The target is a SpoU-type tRNA/rRNA methyltransferase domain-containing protein from the Patescibacteria group.

Target sequence: MHLRAKINFFMTVVLYNIRSLHNVGSIFRTADAMGVEKIYLCGITPQPVDEFKKPRKQLTKVSLGAEKYIPWEKVYSASRLLDKLKKENYRILALEQHPKSVKLQKVKKSNKFVLVLGNEVKGLPESILKRADKVVEIPMLGQKESLNVAVAFGIAAYHFTL

Starting minibinder: MFDENTAWGRLKSRLGEAIHARYEDALDNGASADDIAFLKDYLEYLLNQAGDPSDEDQAAYEAFLRQ

The predicted pose of the binder on its target:
């Protein structure tokens, strides 16, 4: 897949309260490879620049410059953002282990969708999950209950490129 | 910024999440404009704080978390 190659869908990513600069940097790098259209940094999610507009090196060491190619925006209210994106005809997919979730391999891509990723510890709250058109899980076949958020993103994002 | 290997990094994460949750609730429940602005400003202040807090600041942050 060529960088900026024409794709038949538009994937936007929402990072809900991601704590780790390393995870955000990893998500940027993977997002560039997967042709992600835009990244929203919600709540506590750190930006790739500090308040003086200087690069946050802990993040950029991991993203390896991907933050320069992918549009991103800091947004404090994830709920208001998701309501806006739904009005813009994005299908909202929340990546989370949940009793009402569907398995990733059964989820069909849309022309235009948002993939919502949650906090490393708490995941996504019900106020965010209720806004999703589907809650999507990666089946866990071993003993571990969850994946690192950046790894889960990579698996889900790649699935939607196939 | 959020170094989970330090006590401050862990506190900052917990505090930021608590402020953000109250901010989202305030928006959903139609809280006063002053309350919404305070919570947003508090979150912005916290996220832009570069260094370790003073002992007084840390005590105030922990008190906020107990609310």
């Amino acid at each position: 897949m060529h960088l900026r190659a024409k794709i038949n869908f538009f994937m936007t990513v929402v990072l809900y309260n991601i704590r780790s600069l390393h995870n955000v940097g990893s998500i940027f790098r993977t997002a560039d490879a997967m042709g992600v259209e835009k990244i929203y940094l919600c709540g506590i999610t750190p930006q790739p620049v500090d308040e003086f507009k200087k690069p946050r090196k802990q993040l950029t060491k991991v993203s390896l410059g991907a933050e320069k190619y992918i549009p991103w925006e800091k947004v404090y209210s994830a709920s208001r953002l998701l309501d806006k994106l739904k009005k813009e005809n994005y299908r909202i997919l929340a990546l989370e282990q949940h009793p009402k979730s569907v398995k990733l391999q059964k989820v069909k891509k849309s022309n235009k969708f948002v993939l919502v990723l949650g906090n490393e510890v708490k995941g996504l709250p019900e106020s965010i999950l209720k806004r999703a058109d589907k809650v999507v899980e990666i089946p866990m076949l071993g003993q571990k209950e969850s994946l690192n958020v950046a790894v889960a993103f990579g698996i889900a994002a790649y699935h939607f490129t196939l | 910024m959020f170094d989970e290997n330090t006590a401050w990094g862990r506190l900052k994460s917990r505090l930021g999440e608590a402020i953000h949750a109250r901010y989202e609730d305030a928006l959903d429940n139609g809280a006063s404009a002053d309350d919404i602005a305070f919570l947003k400003d508090y979150l912005e202040y916290l996220l832009n704080q570069a260094g370790d807090p003073s002992d007084e600041d840390q005590a105030a942050y922990e008190a906020f978390l107990r609310q």

All structures and binding effects here come from computation, not experiment.

The first variant has isoleucine in place of Glu44 on the binder's second helix, and the predicted call is far worse. The glutamate rests against target Tyr76, whereas the variant has no reliable bound structure, so contacts cannot explain the drop. The starting design remains the template, meaning the best design so far, on which the next variant is built.

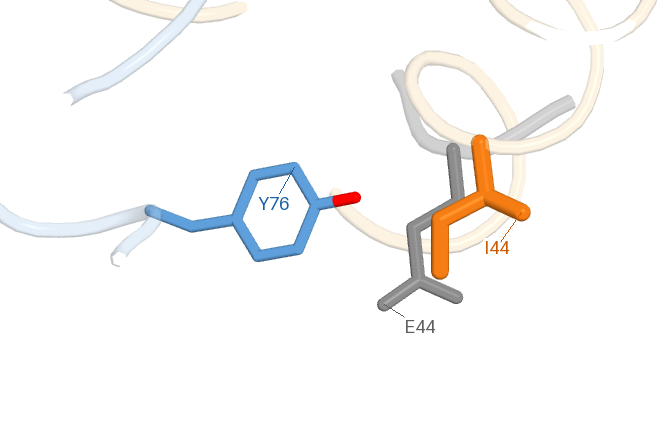
Isoleucine in place of Glu44 beside target Tyr76, overlaid on the earlier pose, with the old side chain gray, the new one orange and the target blue. These views use one predicted model apiece and draw its polar contacts as dashes; a bond that most other predictions lack is treated as absent in the text.

With leucine in place of Ser13, on the first helix, the modelled binder is a large improvement on the template. Both side chains lie against target Arg19, but leucine probably covers the arginine's hydrocarbon stem better than a small polar serine can. Binder Met1 loses contact with target Leu21. The leucine is carried forward.

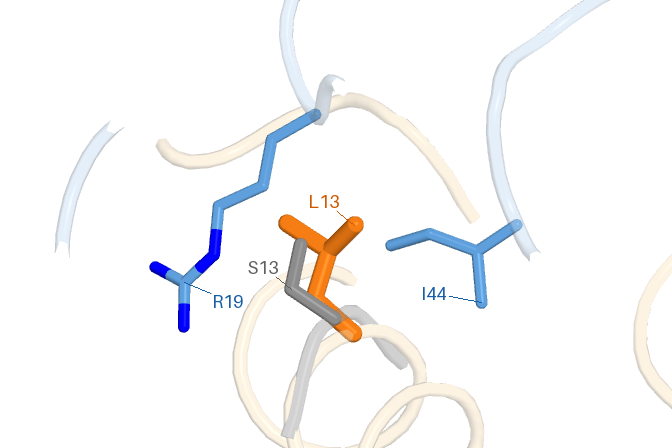
Leucine in place of Ser13, with target Arg19 and Ile44.

Next, isoleucine in place of Glu44 returns alongside glutamate in place of Asp57, and predicted affinity improves. Binder position 44 still meets target Tyr76, now with a nonpolar side chain suited to an aromatic ring. Position 57, on the third helix, makes no lasting target contact with either acid. The isoleucine fared badly before Leu13 was present, so its effect may depend on context, and neither substitution can be credited alone. Both join the template.

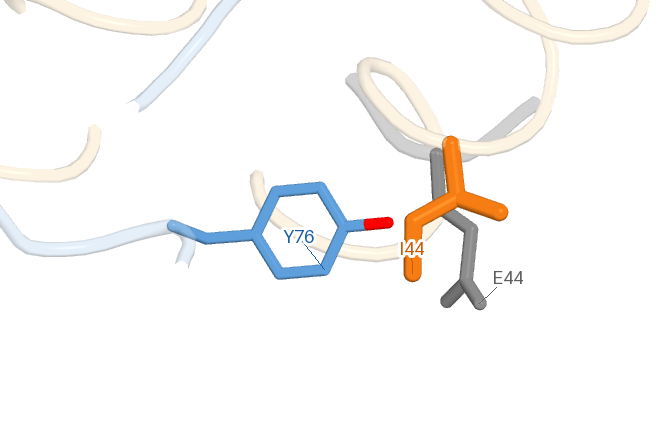
Isoleucine in place of Glu44, next to target Tyr76.

Asparagine in place of Glu24 pushes predicted binding sharply downward. From the first helix, the glutamate hydrogen-bonds to target Ser77 and Ser79 and to the backbone of Ala78 and Ser79. The variant cannot be placed with confidence, perhaps because a shorter, neutral amide cannot sustain that network.

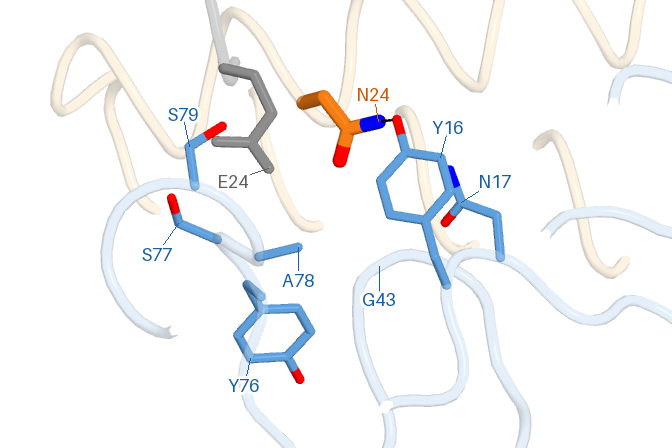
Asparagine in place of Glu24, with target residues including Ser77, Ala78 and Ser79.

With phenylalanine in place of Leu27, the binder is expected to fall far short of the template. This first-helix leucine lies against target Arg80, with a backbone hydrogen bond between the two residues. Phenylalanine touches target Ser77 and Arg80, but the hydrogen bond disappears and the binder shifts, suggesting that the ring is too bulky here.

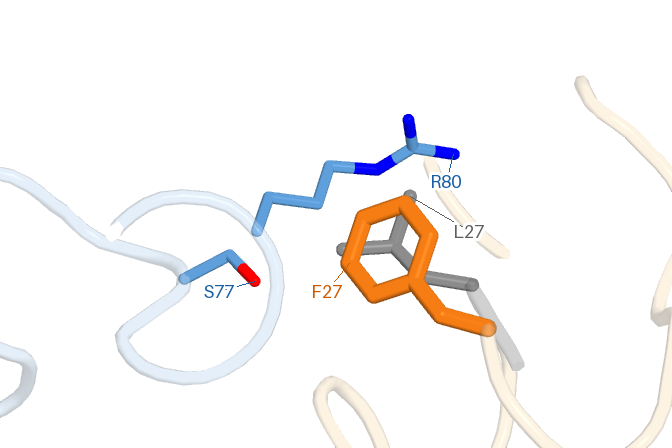
Phenylalanine in place of Leu27, with target Ser77 and Arg80.

In the variant with lysine in place of Glu4, modelled binding is much weaker than the template's. Glu4, in the binder's N-terminal loop, forms a salt bridge with target Arg19. No dependable complex emerges with lysine, and repulsion between the two positive charges is a plausible cause.

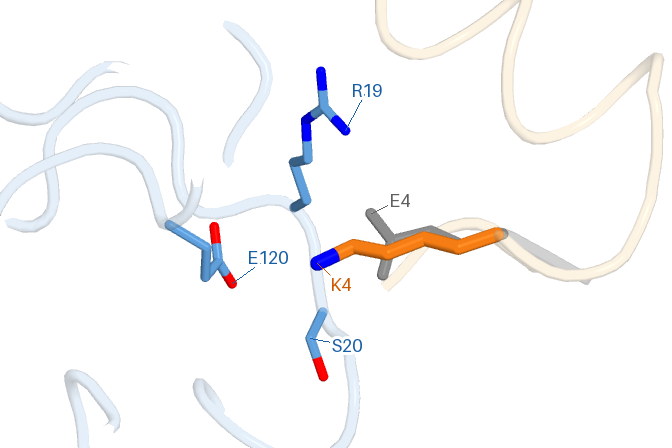
Lysine in place of Glu4, overlaid on the earlier pose, with target Arg19, Ser20 and Glu120.

For tyrosine in place of Gly16 together with alanine in place of Lys40, the computed verdict is far worse. In the template, Gly16 on the first helix just grazes target Ile44, and Lys40 on the second leans on target Tyr76. The variant's placement is uncertain. Tyrosine may crowd the interface, or alanine may leave Tyr76 less covered, but the two effects cannot be separated.

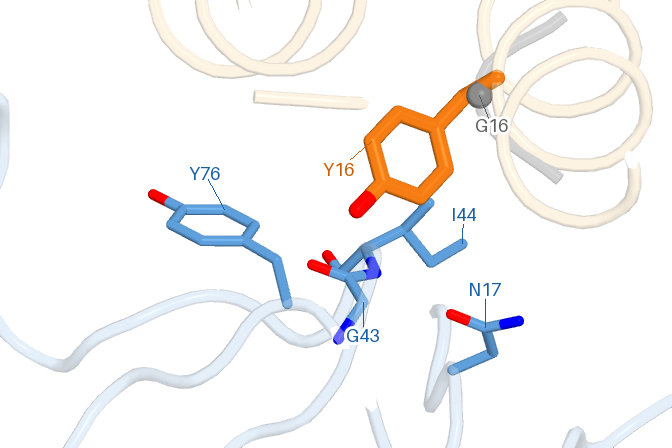
Tyrosine in place of Gly16, overlaid on the earlier pose, with target Asn17, Gly43, Ile44 and Tyr76.

Tyrosine in place of Asp28 is a large predicted regression from the template. The first-helix aspartate pairs with target Arg80 and Arg131, while the uncharged tyrosine finds no stable partner. The binder also moves, losing the salt bridge from its Glu4 to target Arg19 and a hydrogen bond from its Glu24 to target Ser79. The acid seems to help hold the whole helix in position.

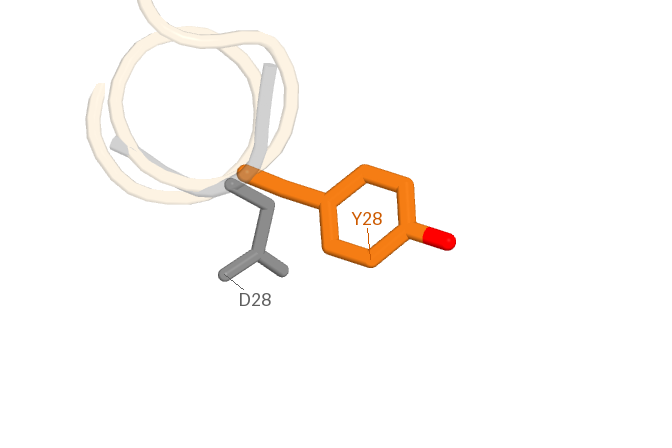
Tyrosine in place of Asp28, with the old binder overlaid on the new pose and no target residue close enough to draw.

With aspartate in place of Glu4, predicted affinity is roughly maintained. The shorter acid gives up the salt bridge to target Arg19, while binder Met1 picks up target Pro46 and binder Phe2 moves from Pro46 to target Ile44. The bridge therefore looks dispensable, and lysine's problem was more likely its positive charge. The template keeps Glu4.

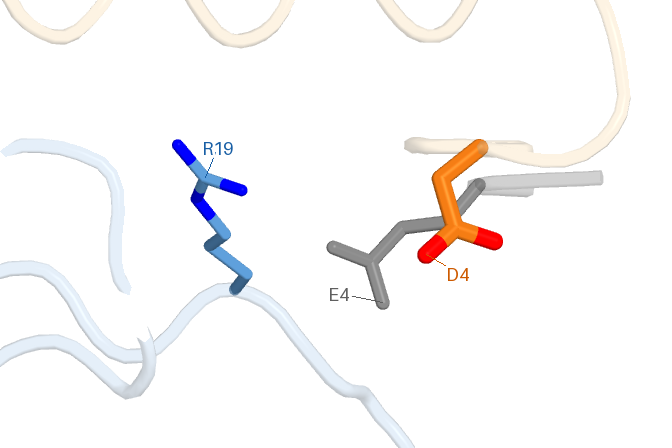
Aspartate in place of Glu4, with target Arg19.

Tryptophan in place of Tyr23 drives computed binding steeply down. Either ring on the first helix sits against target Tyr76 and Ser77, but other contacts change. Binder Lys40 leaves target Tyr76 and binder Glu4 leaves target Arg19, although binder Asp28 gains a salt bridge to target Lys130. The larger indole may disturb the fit around Tyr76.

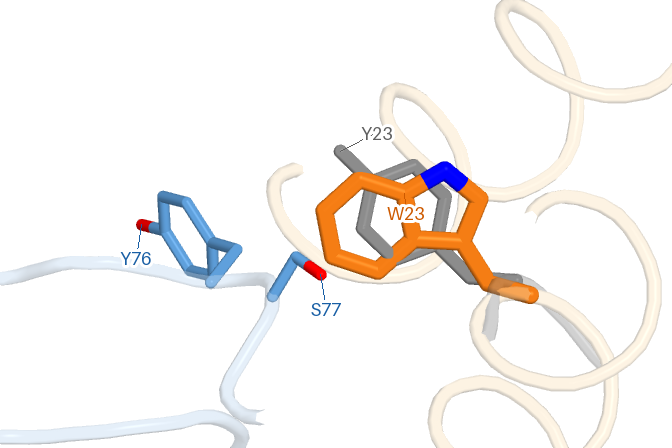
Tryptophan in place of Tyr23, with target Tyr76 and Ser77.

When it carries both tryptophan in place of Leu13 and isoleucine in place of Asp28, the binder is predicted to underperform the template badly. Tryptophan still contacts target Arg19. Isoleucine trades the salt bridges to target Arg80 and Arg131 for glancing contact with Ser79, Ser127 and Arg131, and the binder shifts. This resembles the earlier loss of Asp28, though tryptophan could contribute too.

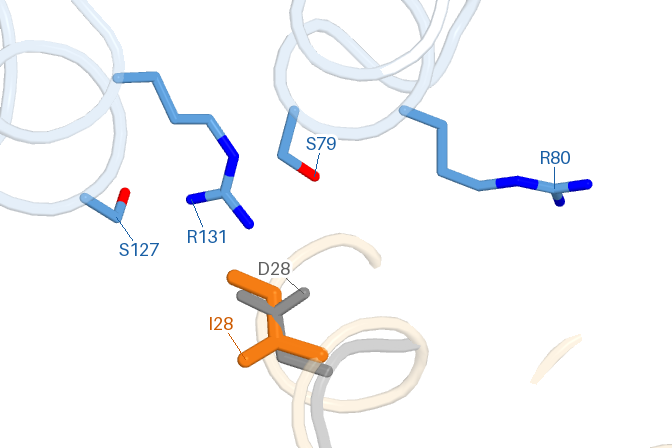
Isoleucine in place of Asp28, with target Ser79, Arg80, Ser127 and Arg131.

With leucine in place of His20, the modelled hold on the target is much weaker. From the middle of the first helix, histidine nestles against target Tyr16, Asn17 and Gly43, hydrogen-bonding to Asn17 and the Tyr76 backbone. Leucine keeps only the Gly43 contact. This site apparently needs polar atoms as well as bulk.

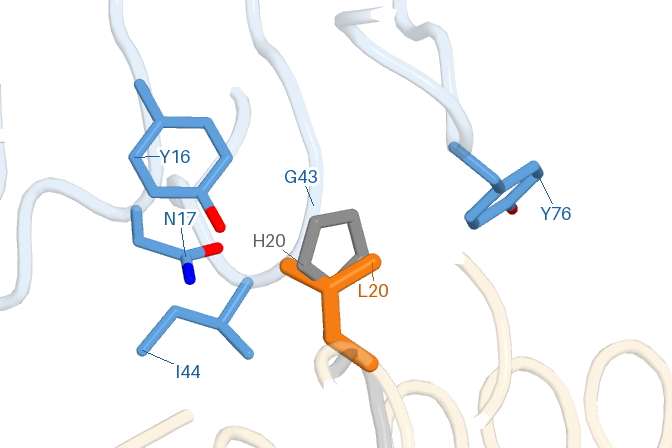
Leucine in place of His20, with target Tyr16, Asn17, Gly43, Ile44 and Tyr76.

For lysine in place of Tyr45, on the second helix, the predicted call is better. Neither residue engages the target steadily, so the contacts offer no direct explanation. Elsewhere, binder Met1 settles on target Pro46, binder Phe2 moves to target Ile44, and binder Glu17 adds packing against target Lys122, while the binder's Glu4 salt bridge is lost. This variant becomes the template.

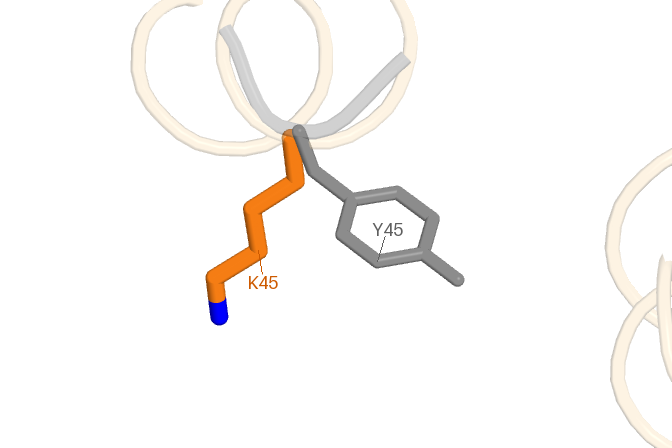
Lysine in place of Tyr45, with no target residue near enough to show.

Histidine in place of Glu24 is a major step back in predicted binding. No convincing bound arrangement is found. A mostly neutral ring probably cannot reproduce the carboxylate's hydrogen bonds to the target loop from Ser77 to Ser79.

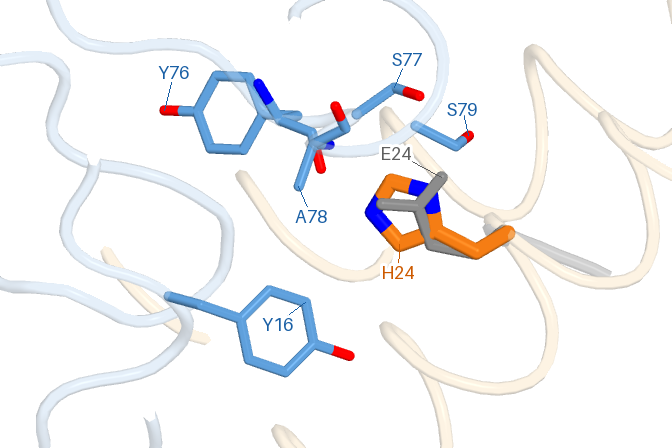
Histidine in place of Glu24, overlaid on the earlier pose, with target Tyr16 and Tyr76 through Ser79.

With tyrosine in place of Glu24, expected affinity worsens greatly. The complex is again too uncertain to read contacts from. A large aromatic group seems a poor match for the serine hydroxyls and backbone that glutamate engages on the target.

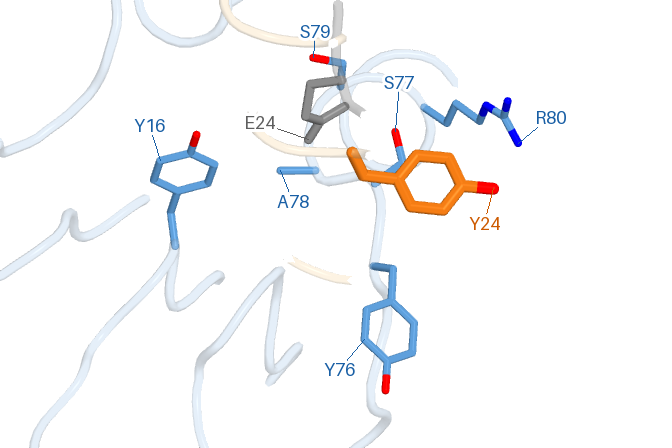
Tyrosine in place of Glu24, with target Tyr16 and Tyr76 through Arg80.

Combining glutamate in place of Tyr23 with aspartate in place of Glu24 sends predicted binding far downward, leaving no trustworthy pose. The first substitution removes the ring that lay against target Tyr76 and Ser77. The second keeps the charge but shortens its reach toward the target's serines. Either or both could be responsible.

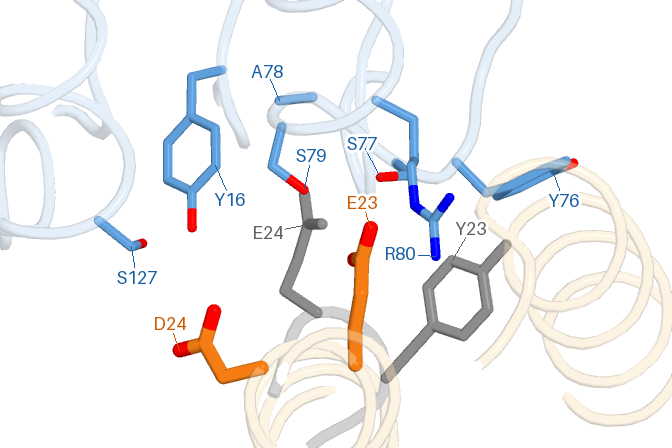
Glutamate in place of Tyr23 and aspartate in place of Glu24, overlaid on the earlier pose, with target Tyr16, Tyr76 through Arg80, and Ser127.

The best design overall carries Leu13, Ile44, Lys45 and Glu57. It has a confidently modelled interface and is predicted to bind far better than the start.

Final sequence: MFDENTAWGRLKLRLGEAIHARYEDALDNGASADDIAFLKDYLIKLLNQAGDPSDEEQAAYEAFLRQ

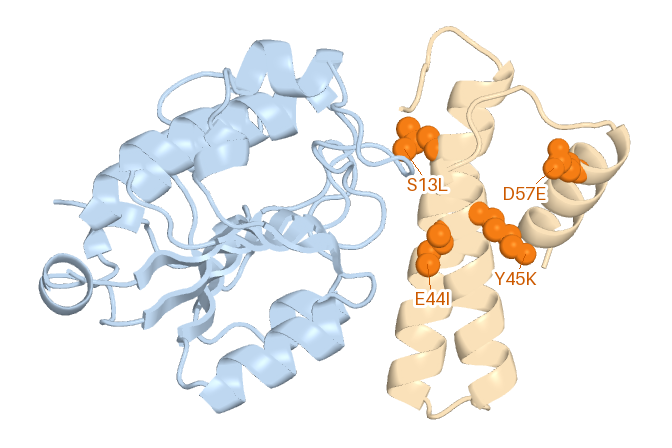
The whole final complex, with the target pale blue, the binder pale orange and side chains that differ from the start as orange spheres.

For this target, the predictions favor a first helix with closely matched polar contacts: histidine at 20 for target Asn17 and the Tyr76 backbone, glutamate at 24 for the target's Ser77 to Ser79 loop, and aspartate at 28 facing target Arg131. Binder Glu17 bridges target Arg19 and Lys122, though no variant tests it.

Around those residues, they favor leucines at 13 and 27 against target Arg19 and Arg80, respectively, and binder Tyr23, Lys40, Leu43 and Ile44 gathered around target Tyr76. That isoleucine is supported only in the company of Leu13 and Glu57. Away from direct contact, lysine is preferred to tyrosine at binder position 45.

The substitutions to avoid in the binder are larger rings at 23 or 27, leucine at 20, lysine at 4, and any that remove the acids at 24 and 28.